# Fitting a nanobody to a bacterial DUF4404 protein

The nanobody covers a mostly helical surface of a bacterial DUF4404 domain-containing protein, where hydrophobic side chains lie among charged and polar ones.

Target sequence: MPTNFKSNSIEQLLAEADELIDKITSDYLEDLEEEHRLQFERHAQALQEIKSAFKDPTGKRKLLEDDSFAEGMHQAISDILKAMKDLVGYLT

Starting nanobody: QLQLVESGGGLVQAGGSLRLSCTASGSFPNMGWFRQGPGKEREFVAVIFNRYGLTYYVDSVKGRFTISRDNAKNTLYLQMNSLKSEDTAVYYCAAFDLSDDVVEYWGKGTRVTVSS

Backbone model:
Amino acid sequence: MPTNFKSNSIEQLLAEADELIDKITSDYLEDLEEEHRLQFERHAQALQEIKSAFKDPTGKRKLLEDDSFAEGMHQAISDILKAMKDLVGYLT
Amino acid sequence: QLQLVESGGGLVQAGGSLRLSCTASGSFPNMGWFRQGPGKEREFVAVIFNRYGLTYYVDSVKGRFTISRDNAKNTLYLQMNSLKSEDTAVYYCAAFDLSDDVVEYWGKGTRVTVSS
């Protein structure tokens, strides 16, 4: 288990999410029903917004350095991962 | 400048319910609730990503609290059920945008006291 939970966990979760998105897009997207495909796309878009906030092109990191907001983002990423896994769980 | 005005706080017995409201002077794509208990750091409670229709909660309130938003009124709600003494805090509304220019606004807070 990570000892620096908030920082390492968010970065690790985002990497796991990228791998899952790539796998679903490559292997399962055409097999998903339209409603499930639309839900997957909504989750992927929310993750993209979160990932963009963690980029460092301009030093826009004050909100993400707030411990309570970082906890919220960790929870959001975890829930998105679970939702995407649930969308394709029976296909794997 | 965006203004956020919270209301609905008060004194309630454990097991009771309260509904908090937060009216924003303008529209933001994301809004949430945070709280600060006596002698504690501020903590996340719930967030809504309105553009995507997605909501997320801290584990300690899942199943008891519901976040929602009325976009026509620019009003965010937090329905709090089965309240516990641990829920005693000042609750803050926040509005934020995570795009190229990360910005955030905070309300002044509304106090919730849960008596045992």
């Amino acid at each position: 288990m990570p000892t620096n939970f908030k920082s390492n966990s968010i970065e690790q979760l985002l990497a796991e999410a990228d791998e899952l998105i790539d796998k679903i897009t490559s292997d399962y997207l055409e097999d998903l029903e339209e409603e499930h495909r639309l839900q997957f796309e909504r989750h992927a878009q929310a993750l993209q917004e979160i990932k963009s906030a963690f980029k460092d092109p301009t030093g826009k990191r004050k909100l993400l350095e707030d411990d309570s907001f970082a906890e919220g983002m960790h929870q959001a990423i975890s829930d998105i991962l679970k939702a995407m896994k649930d969308l394709v769980g029976y296909l794997t | 400048q965006l203004q956020l005005v919270e209301s609905g706080g008060g004194l309630v017995q454990a097991g009771g319910s309260l509904r908090l409201s937060c009216t924003a002077s303008g529209s933001f794509p994301n809004m949430g609730w945070f709280r600060q208990g006596p002698g504690k750091e501020r903590e996340f409670v719930a967030v809504i990503f309105n553009r995507y229709g997605l909501t997320y909660y801290v584990d300690s309130v899942k199943g008891r609290f519901t976040i929602s938003r009325d976009n026509a009124k620019n009003t965010l709600y937090l329905q709090m059920n089965s309240l516990k003494s641990e829920d005693t805090a000042v609750y803050y509304c926040a509005a934020f945008d995570l795009s190229d220019d990360v910005v955030e606004y905070w309300g002044k807070g509304t106090r919730v006291t849960v008596s045992s």

All structures and outcomes here are computed, and none has been checked by experiment. Residues are numbered sequentially along each chain, without an antibody numbering scheme. Mutations are always in the binder, and each design is built on and compared with the best design so far.

## Design 1

Problem: In which direction does Tyr56Val + Asp97Lys move predicted binding?

Solution: Downward, so the starting design stays. Binder Tyr56 rests against target Ala76, Asp79 and Ile80, while binder Asp97 sits near the like-charged target Glu49. Lysine might relieve that repulsion, but valine offers less surface than tyrosine. The variant has no reliable pose, and neither mutation can be singled out.

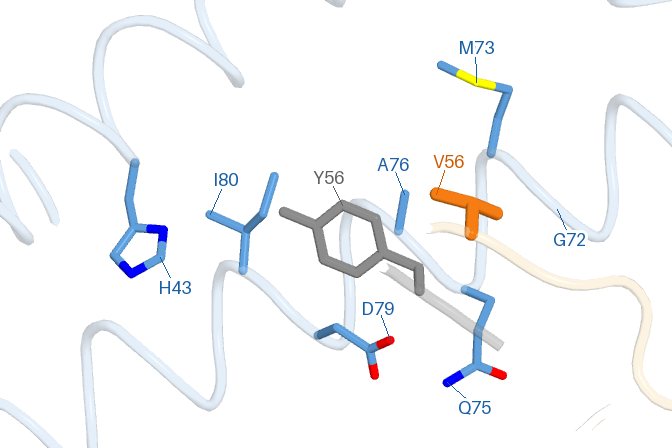
Tyr56Val is shown with the old side chain gray, the new one orange, and target residues including Ala76, Asp79 and Ile80 blue. Only one of the repeated predictions is pictured each time, with dashes for its possible hydrogen bonds; the text goes by what most predictions agree on, which may be fewer bonds.

## Design 2

Problem: Rate Tyr52Glu + Tyr56Val as positive, negative or null for predicted affinity.

Solution: Negative, most likely, and the pair is dropped. Binder Tyr52 lies against target Gln45 and Ala46 and forms a backbone hydrogen bond with target Arg42. With both tyrosines replaced, the binder's placement becomes uncertain, perhaps for lack of aromatic packing.

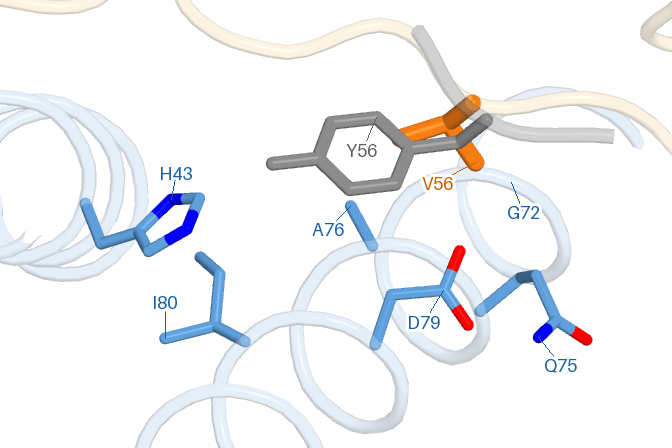
Tyr56Val is shown with target Gln75, Ala76, Asp79 and Ile80.

## Design 3

Problem: Only variants with improved predicted binding are kept. Does Phe49Val + Asp100Trp qualify?

Solution: It doesn't; predicted binding goes down. Binder Phe49 touches target Ile50, and binder Asp100 makes a backbone hydrogen bond with target Lys60. The mutations shrink one side chain and enlarge the other, but no dependable pose shows which matters.

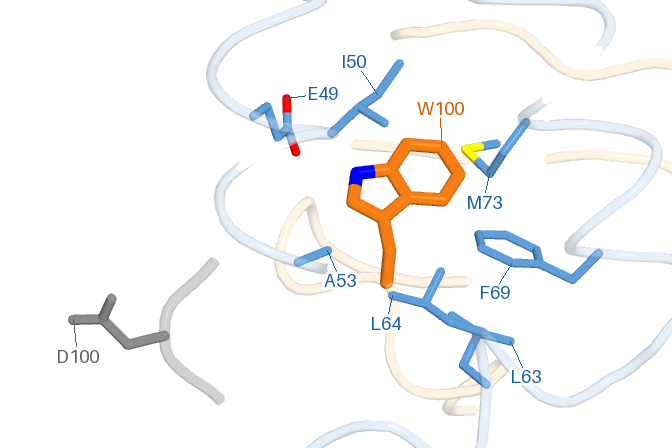
Asp100Trp is laid onto the earlier design's pose, near target Ala53, Leu63 and Phe69.

## Design 4

Problem: Is Glu104Tyr an improvement over the best design so far?

Solution: Yes, a predicted improvement, and it is carried forward. Binder Glu104 leans on target Leu63. Tyrosine instead lies against target Lys62 and Asp66 and hydrogen-bonds to that lysine's backbone. A neutral ring may suit this spot beside an aspartate, even though binder Asp100 loses its hydrogen bond.

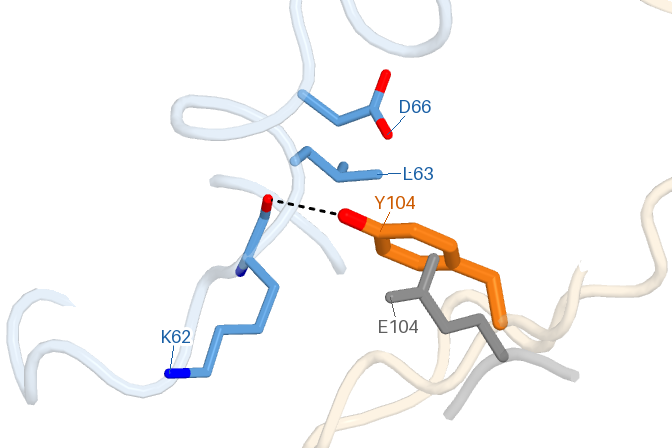
Glu104Tyr is shown with target Lys62, Leu63 and Asp66.

## Design 5

Problem: Does Phe49Ile + Phe96Leu make a better or a worse binder?

Solution: A far worse one, by prediction, so both rings stay. Binder Phe49 now contacts target Ala46, Ile50 and Met73, and binder Phe96 meets target Phe69 and Met73. The variant cannot be placed confidently, suggesting that hydrophobicity alone does not satisfy this patch.

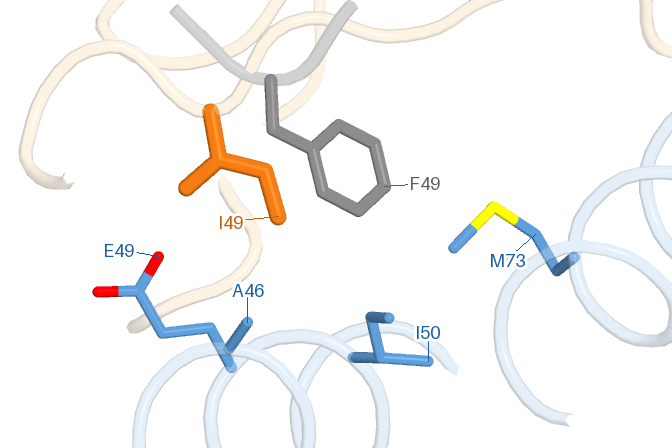
Phe49Ile is shown with target Ala46, Ile50 and Met73.

## Design 6

Problem: Which way, if any, does predicted binding shift with Tyr56Phe + Val102Ile?

Solution: Sharply downward, and neither is kept. Binder Tyr56 covers target Ala76, Asp79 and Ile80, and binder Val102 touches target Ala53 and Leu63. Removing a hydroxyl and adding a carbon leaves no trustworthy pose. The contacts do not explain so large an effect.

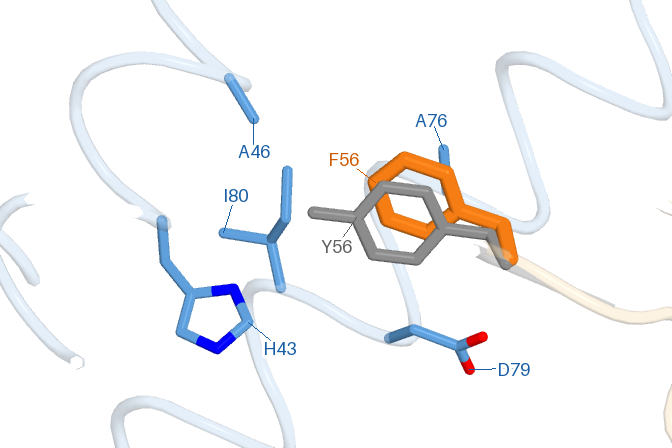
Tyr56Phe is laid onto the earlier design's pose, near target Ala76, Asp79 and Ile80.

## Design 7

Problem: Is Phe96Ile positive, negative or null for computed affinity?

Solution: Strongly negative, most likely, so binder Phe96 stays. Replacing only this ring, which sits against target Phe69 and Met73, is enough to unsettle the modelled complex. Branched isoleucine probably cannot reproduce its broad, flat contact.

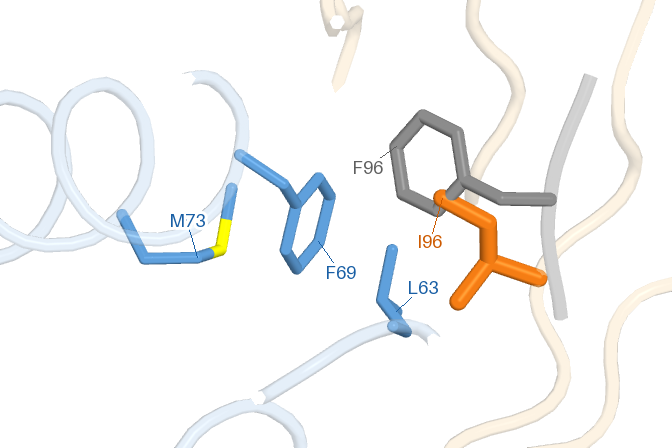
Phe96Ile is shown with target Leu63, Phe69 and Met73.

## Design 8

Problem: Does Ser99Leu + Tyr104Ile qualify to be kept?

Solution: It qualifies; predicted binding goes up, and both are carried forward. Binder Ser99 only grazes target Ser52, whereas leucine rests on target Glu49. Binder Ile104 trades the tyrosine's contacts for the hydrophobic target Leu63 and Phe69. Elsewhere, binder Arg51 regains a salt bridge with target Glu49, and binder Arg42 stops packing against target Ser68. Added nonpolar contact from either mutation may explain the gain.

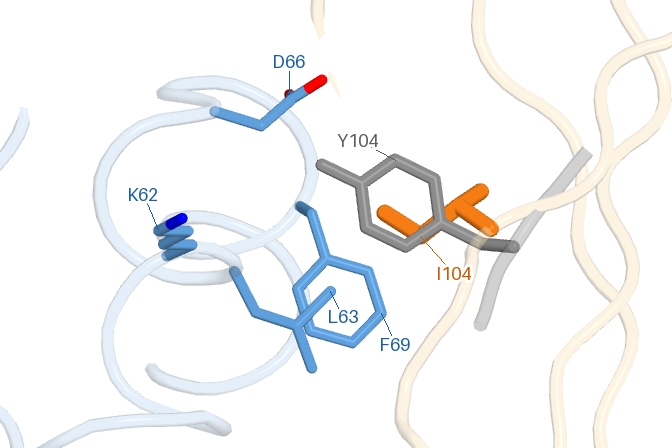
Tyr104Ile is shown with target Lys62, Leu63, Asp66 and Phe69.

## Design 9

Problem: Does Leu99Thr improve on the best design so far?

Solution: No, it is a predicted step backward, and leucine stays. Binder Leu99 rests on target Glu49, while threonine merely brushes target Glu49 and Lys60. Binder Tyr52 also loses its packing against that glutamate. Leucine's reach seems useful here.

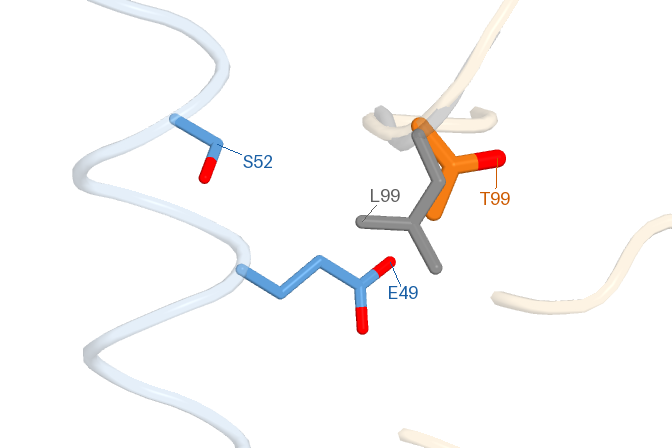
Leu99Thr is shown with target Glu49 and Ser52.

## Design 10

Problem: Is the binder better or worse with Asp100Asn + Asp101Gly?

Solution: Better, as modelled, and both are carried forward. Binder Asp100 has a backbone hydrogen bond to target Lys60, which binder Asp101 only skims. Afterward, the asparagine grazes target Ser52 and the glycine makes no lasting contact. Binder Val102 gains target Gly59 and Lys62, and binder Arg42 regains packing against target Ser68, while binder Ile104 loses target Leu63. The benefit may be indirect, with a less charged, more flexible loop letting other residues settle.

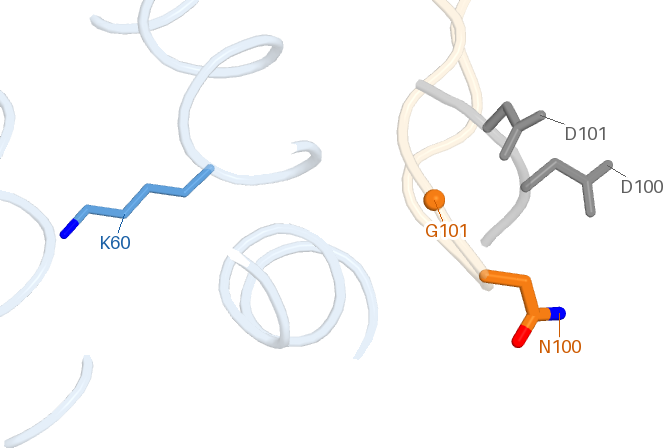
Asp100Asn + Asp101Gly is shown with target Lys60.

## Design 11

Problem: Give the direction of any change in predicted binding with Phe49Met.

Solution: Steeply downward, so it is discarded. Binder Phe49 presses against target Glu49, Ile50 and Met73, and methionine yields no convincing pose. A flexible chain may fill this space less well than a rigid ring.

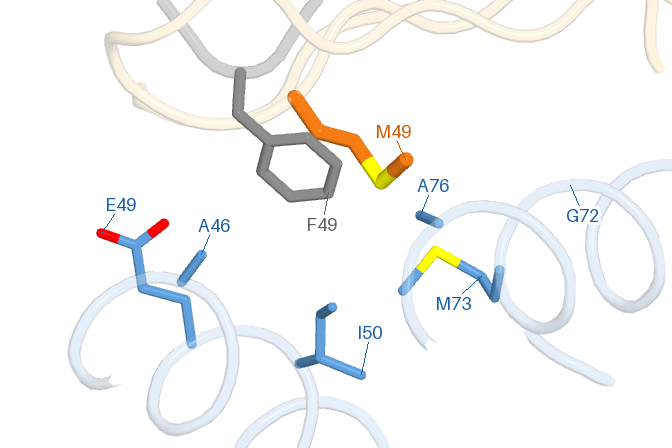
Phe49Met is shown with target Glu49, Ile50 and Met73.

## Design 12

Problem: Rate Ile104Leu as positive, negative or null for expected affinity.

Solution: Strongly negative, most likely, so isoleucine stays. Binder Ile104 touches target Phe69, and its isomer leaves the binding arrangement unresolved. Shape may matter, although the earlier designs accommodate glutamate and tyrosine here, and the contacts do not explain the size of the drop.

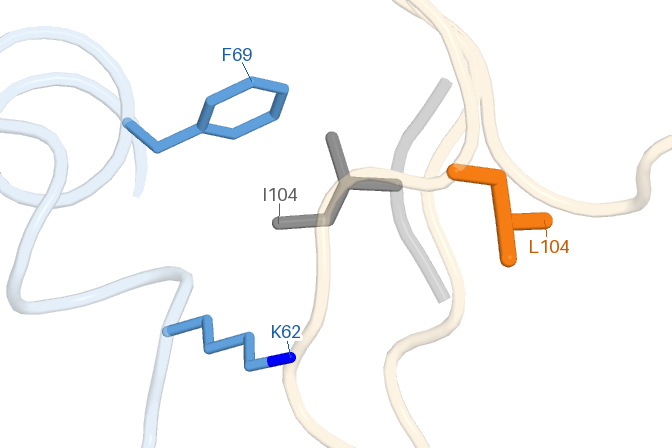
Ile104Leu is shown with target Lys62 and Phe69.

## Design 13

Problem: If only predicted gains count, does Arg51Thr qualify?

Solution: It doesn't; predicted binding falls sharply. Binder Arg51 forms a salt bridge with target Glu49, whereas short, neutral threonine hardly reaches target Gln45 or Glu49. Binder Tyr52 gains packing against target Arg42 but loses target Ala46 and its hydrogen bond to target Glu49. The arginine probably both pairs with the charge and steadies its neighbor.

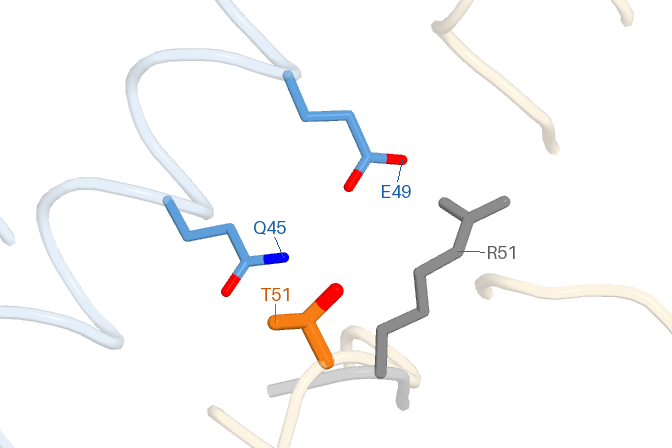
Arg51Thr is shown with target Gln45 and Glu49.

## Design 14

Problem: Is Leu98Lys an improvement over the best design so far?

Solution: No, it is a large predicted step backward. Binder Leu98 nestles against target Glu49, Ile50 and Phe69, with backbone hydrogen bonds to target Glu49 and Ser52. Lysine keeps only the packing against Glu49. Binder Phe96 loses target Met73, and binder Asp97 and Leu99 lose contact with target Glu49. Despite the nearby acid, this site appears to need a hydrophobic side chain.

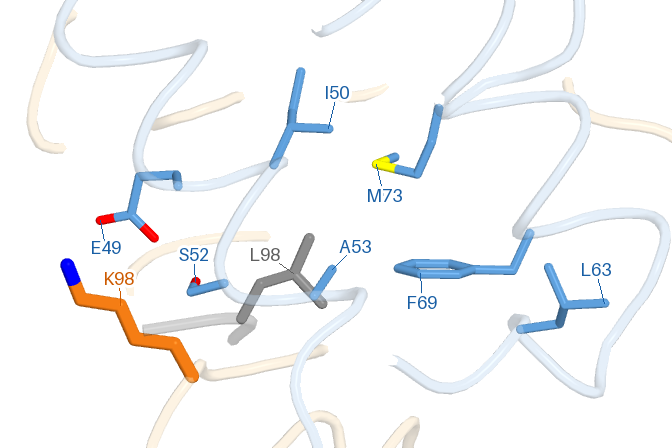
Leu98Lys is shown with target Glu49, Ile50, Ser52 and Phe69.

## Design 15

Problem: Does Phe49Met + Phe96Met give a better or a worse binder?

Solution: A much worse binder is predicted, and the pair is dropped. Both binder rings touch target Met73, with target Ile50 and Phe69 among their other partners. The methionines produce no well-defined complex, consistent with a preference for phenylalanine.

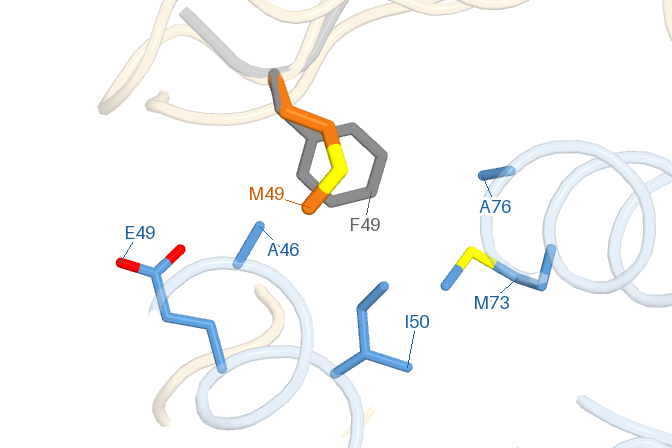
Phe49Met is shown with target Ala46, Ile50 and Met73.

## Design 16

Problem: In which direction does Phe49Asn + Phe96Trp move computed binding?

Solution: Far downward, so neither is kept. Binder Asn49 exchanges the ring's packing for a hydrogen bond to target Glu49, and binder Trp96 keeps target Phe69 but loses target Met73. Binder Phe44, Tyr52 and Leu54 also shed contacts. The new polar bond apparently cannot repay the lost packing.

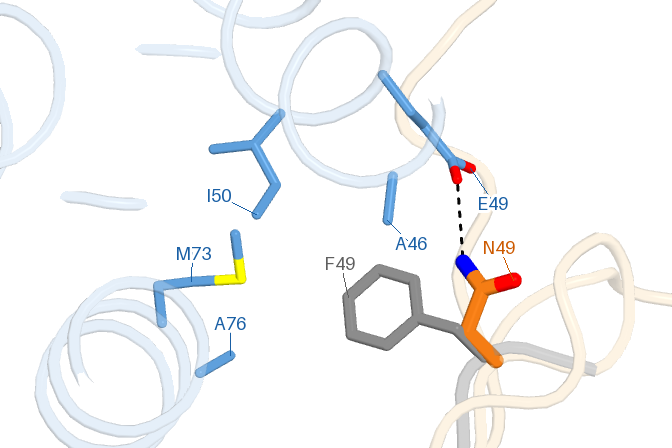
Phe49Asn is shown with target Glu49, Ile50 and Met73.

## Design 17

Problem: Is Asp97Arg + Val102Trp positive, negative or null for predicted affinity?

Solution: Strongly negative, most likely, and both are dropped. Binder Arg97 removes the like-charge pairing with target Glu49 but finds no stable partner. Binder Trp102 keeps target Gly59 and Lys62 and swaps target Ala53 for Phe69. Binder Arg51 and Tyr52 lose their salt bridge and hydrogen bond to target Glu49, which may outweigh any relief.

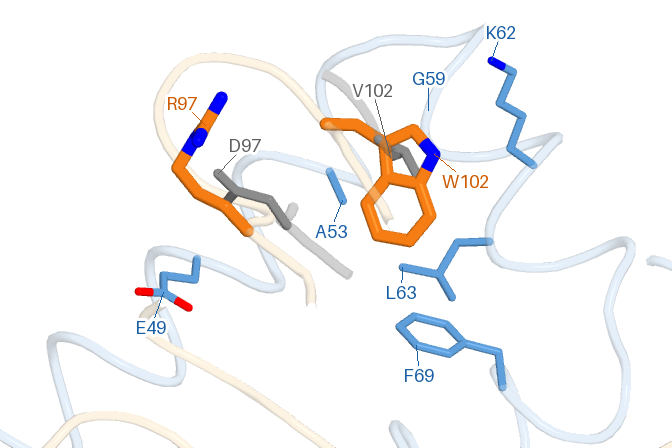
Asp97Arg + Val102Trp is shown with target Glu49, Ala53, Gly59, Lys62 and Phe69.

## What this target wants

Design 10 is the best overall, with a confident predicted interface that ranks far above the start. It differs from the start by Ser99Leu + Asp100Asn + Asp101Gly + Glu104Ile.

Final sequence: QLQLVESGGGLVQAGGSLRLSCTASGSFPNMGWFRQGPGKEREFVAVIFNRYGLTYYVDSVKGRFTISRDNAKNTLYLQMNSLKSEDTAVYYCAAFDLLNGVVIYWGKGTRVTVSS

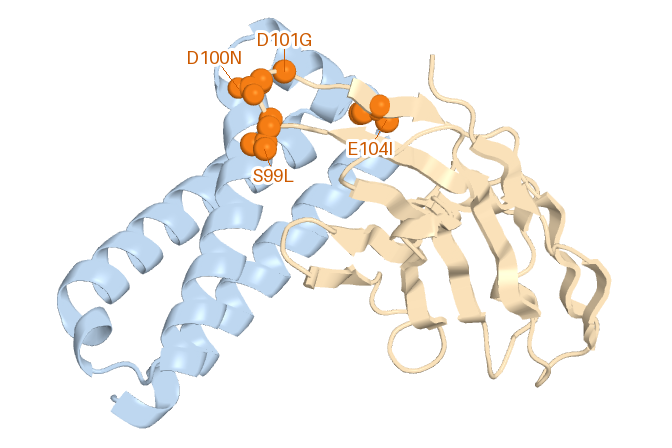
The final complex is shown with the target pale blue, the binder pale orange, and side chains that differ from the start as orange spheres.

The predictions favor a hydrophobic center of binder Phe49, Phe96 and Leu98 over target Ile50, Phe69 and Met73. Beside it, they favor surrounding target Glu49 with a salt bridge from binder Arg51, a hydrogen bond from binder Tyr52 and packing from binder Leu99. They also favor binder Tyr56 against target Ala76, Asp79 and Ile80, and an uncharged binder stretch of Asn100, Gly101 and Val102, with Ile104 against target Phe69. The evidence for binder positions 52, 56 and 100 to 102 comes only from paired mutations.

The predictions disfavor replacing either central phenylalanine, putting lysine at binder position 98, or giving up the salt bridge from binder Arg51. Even a swap as conservative as Ile104Leu can carry a large predicted cost.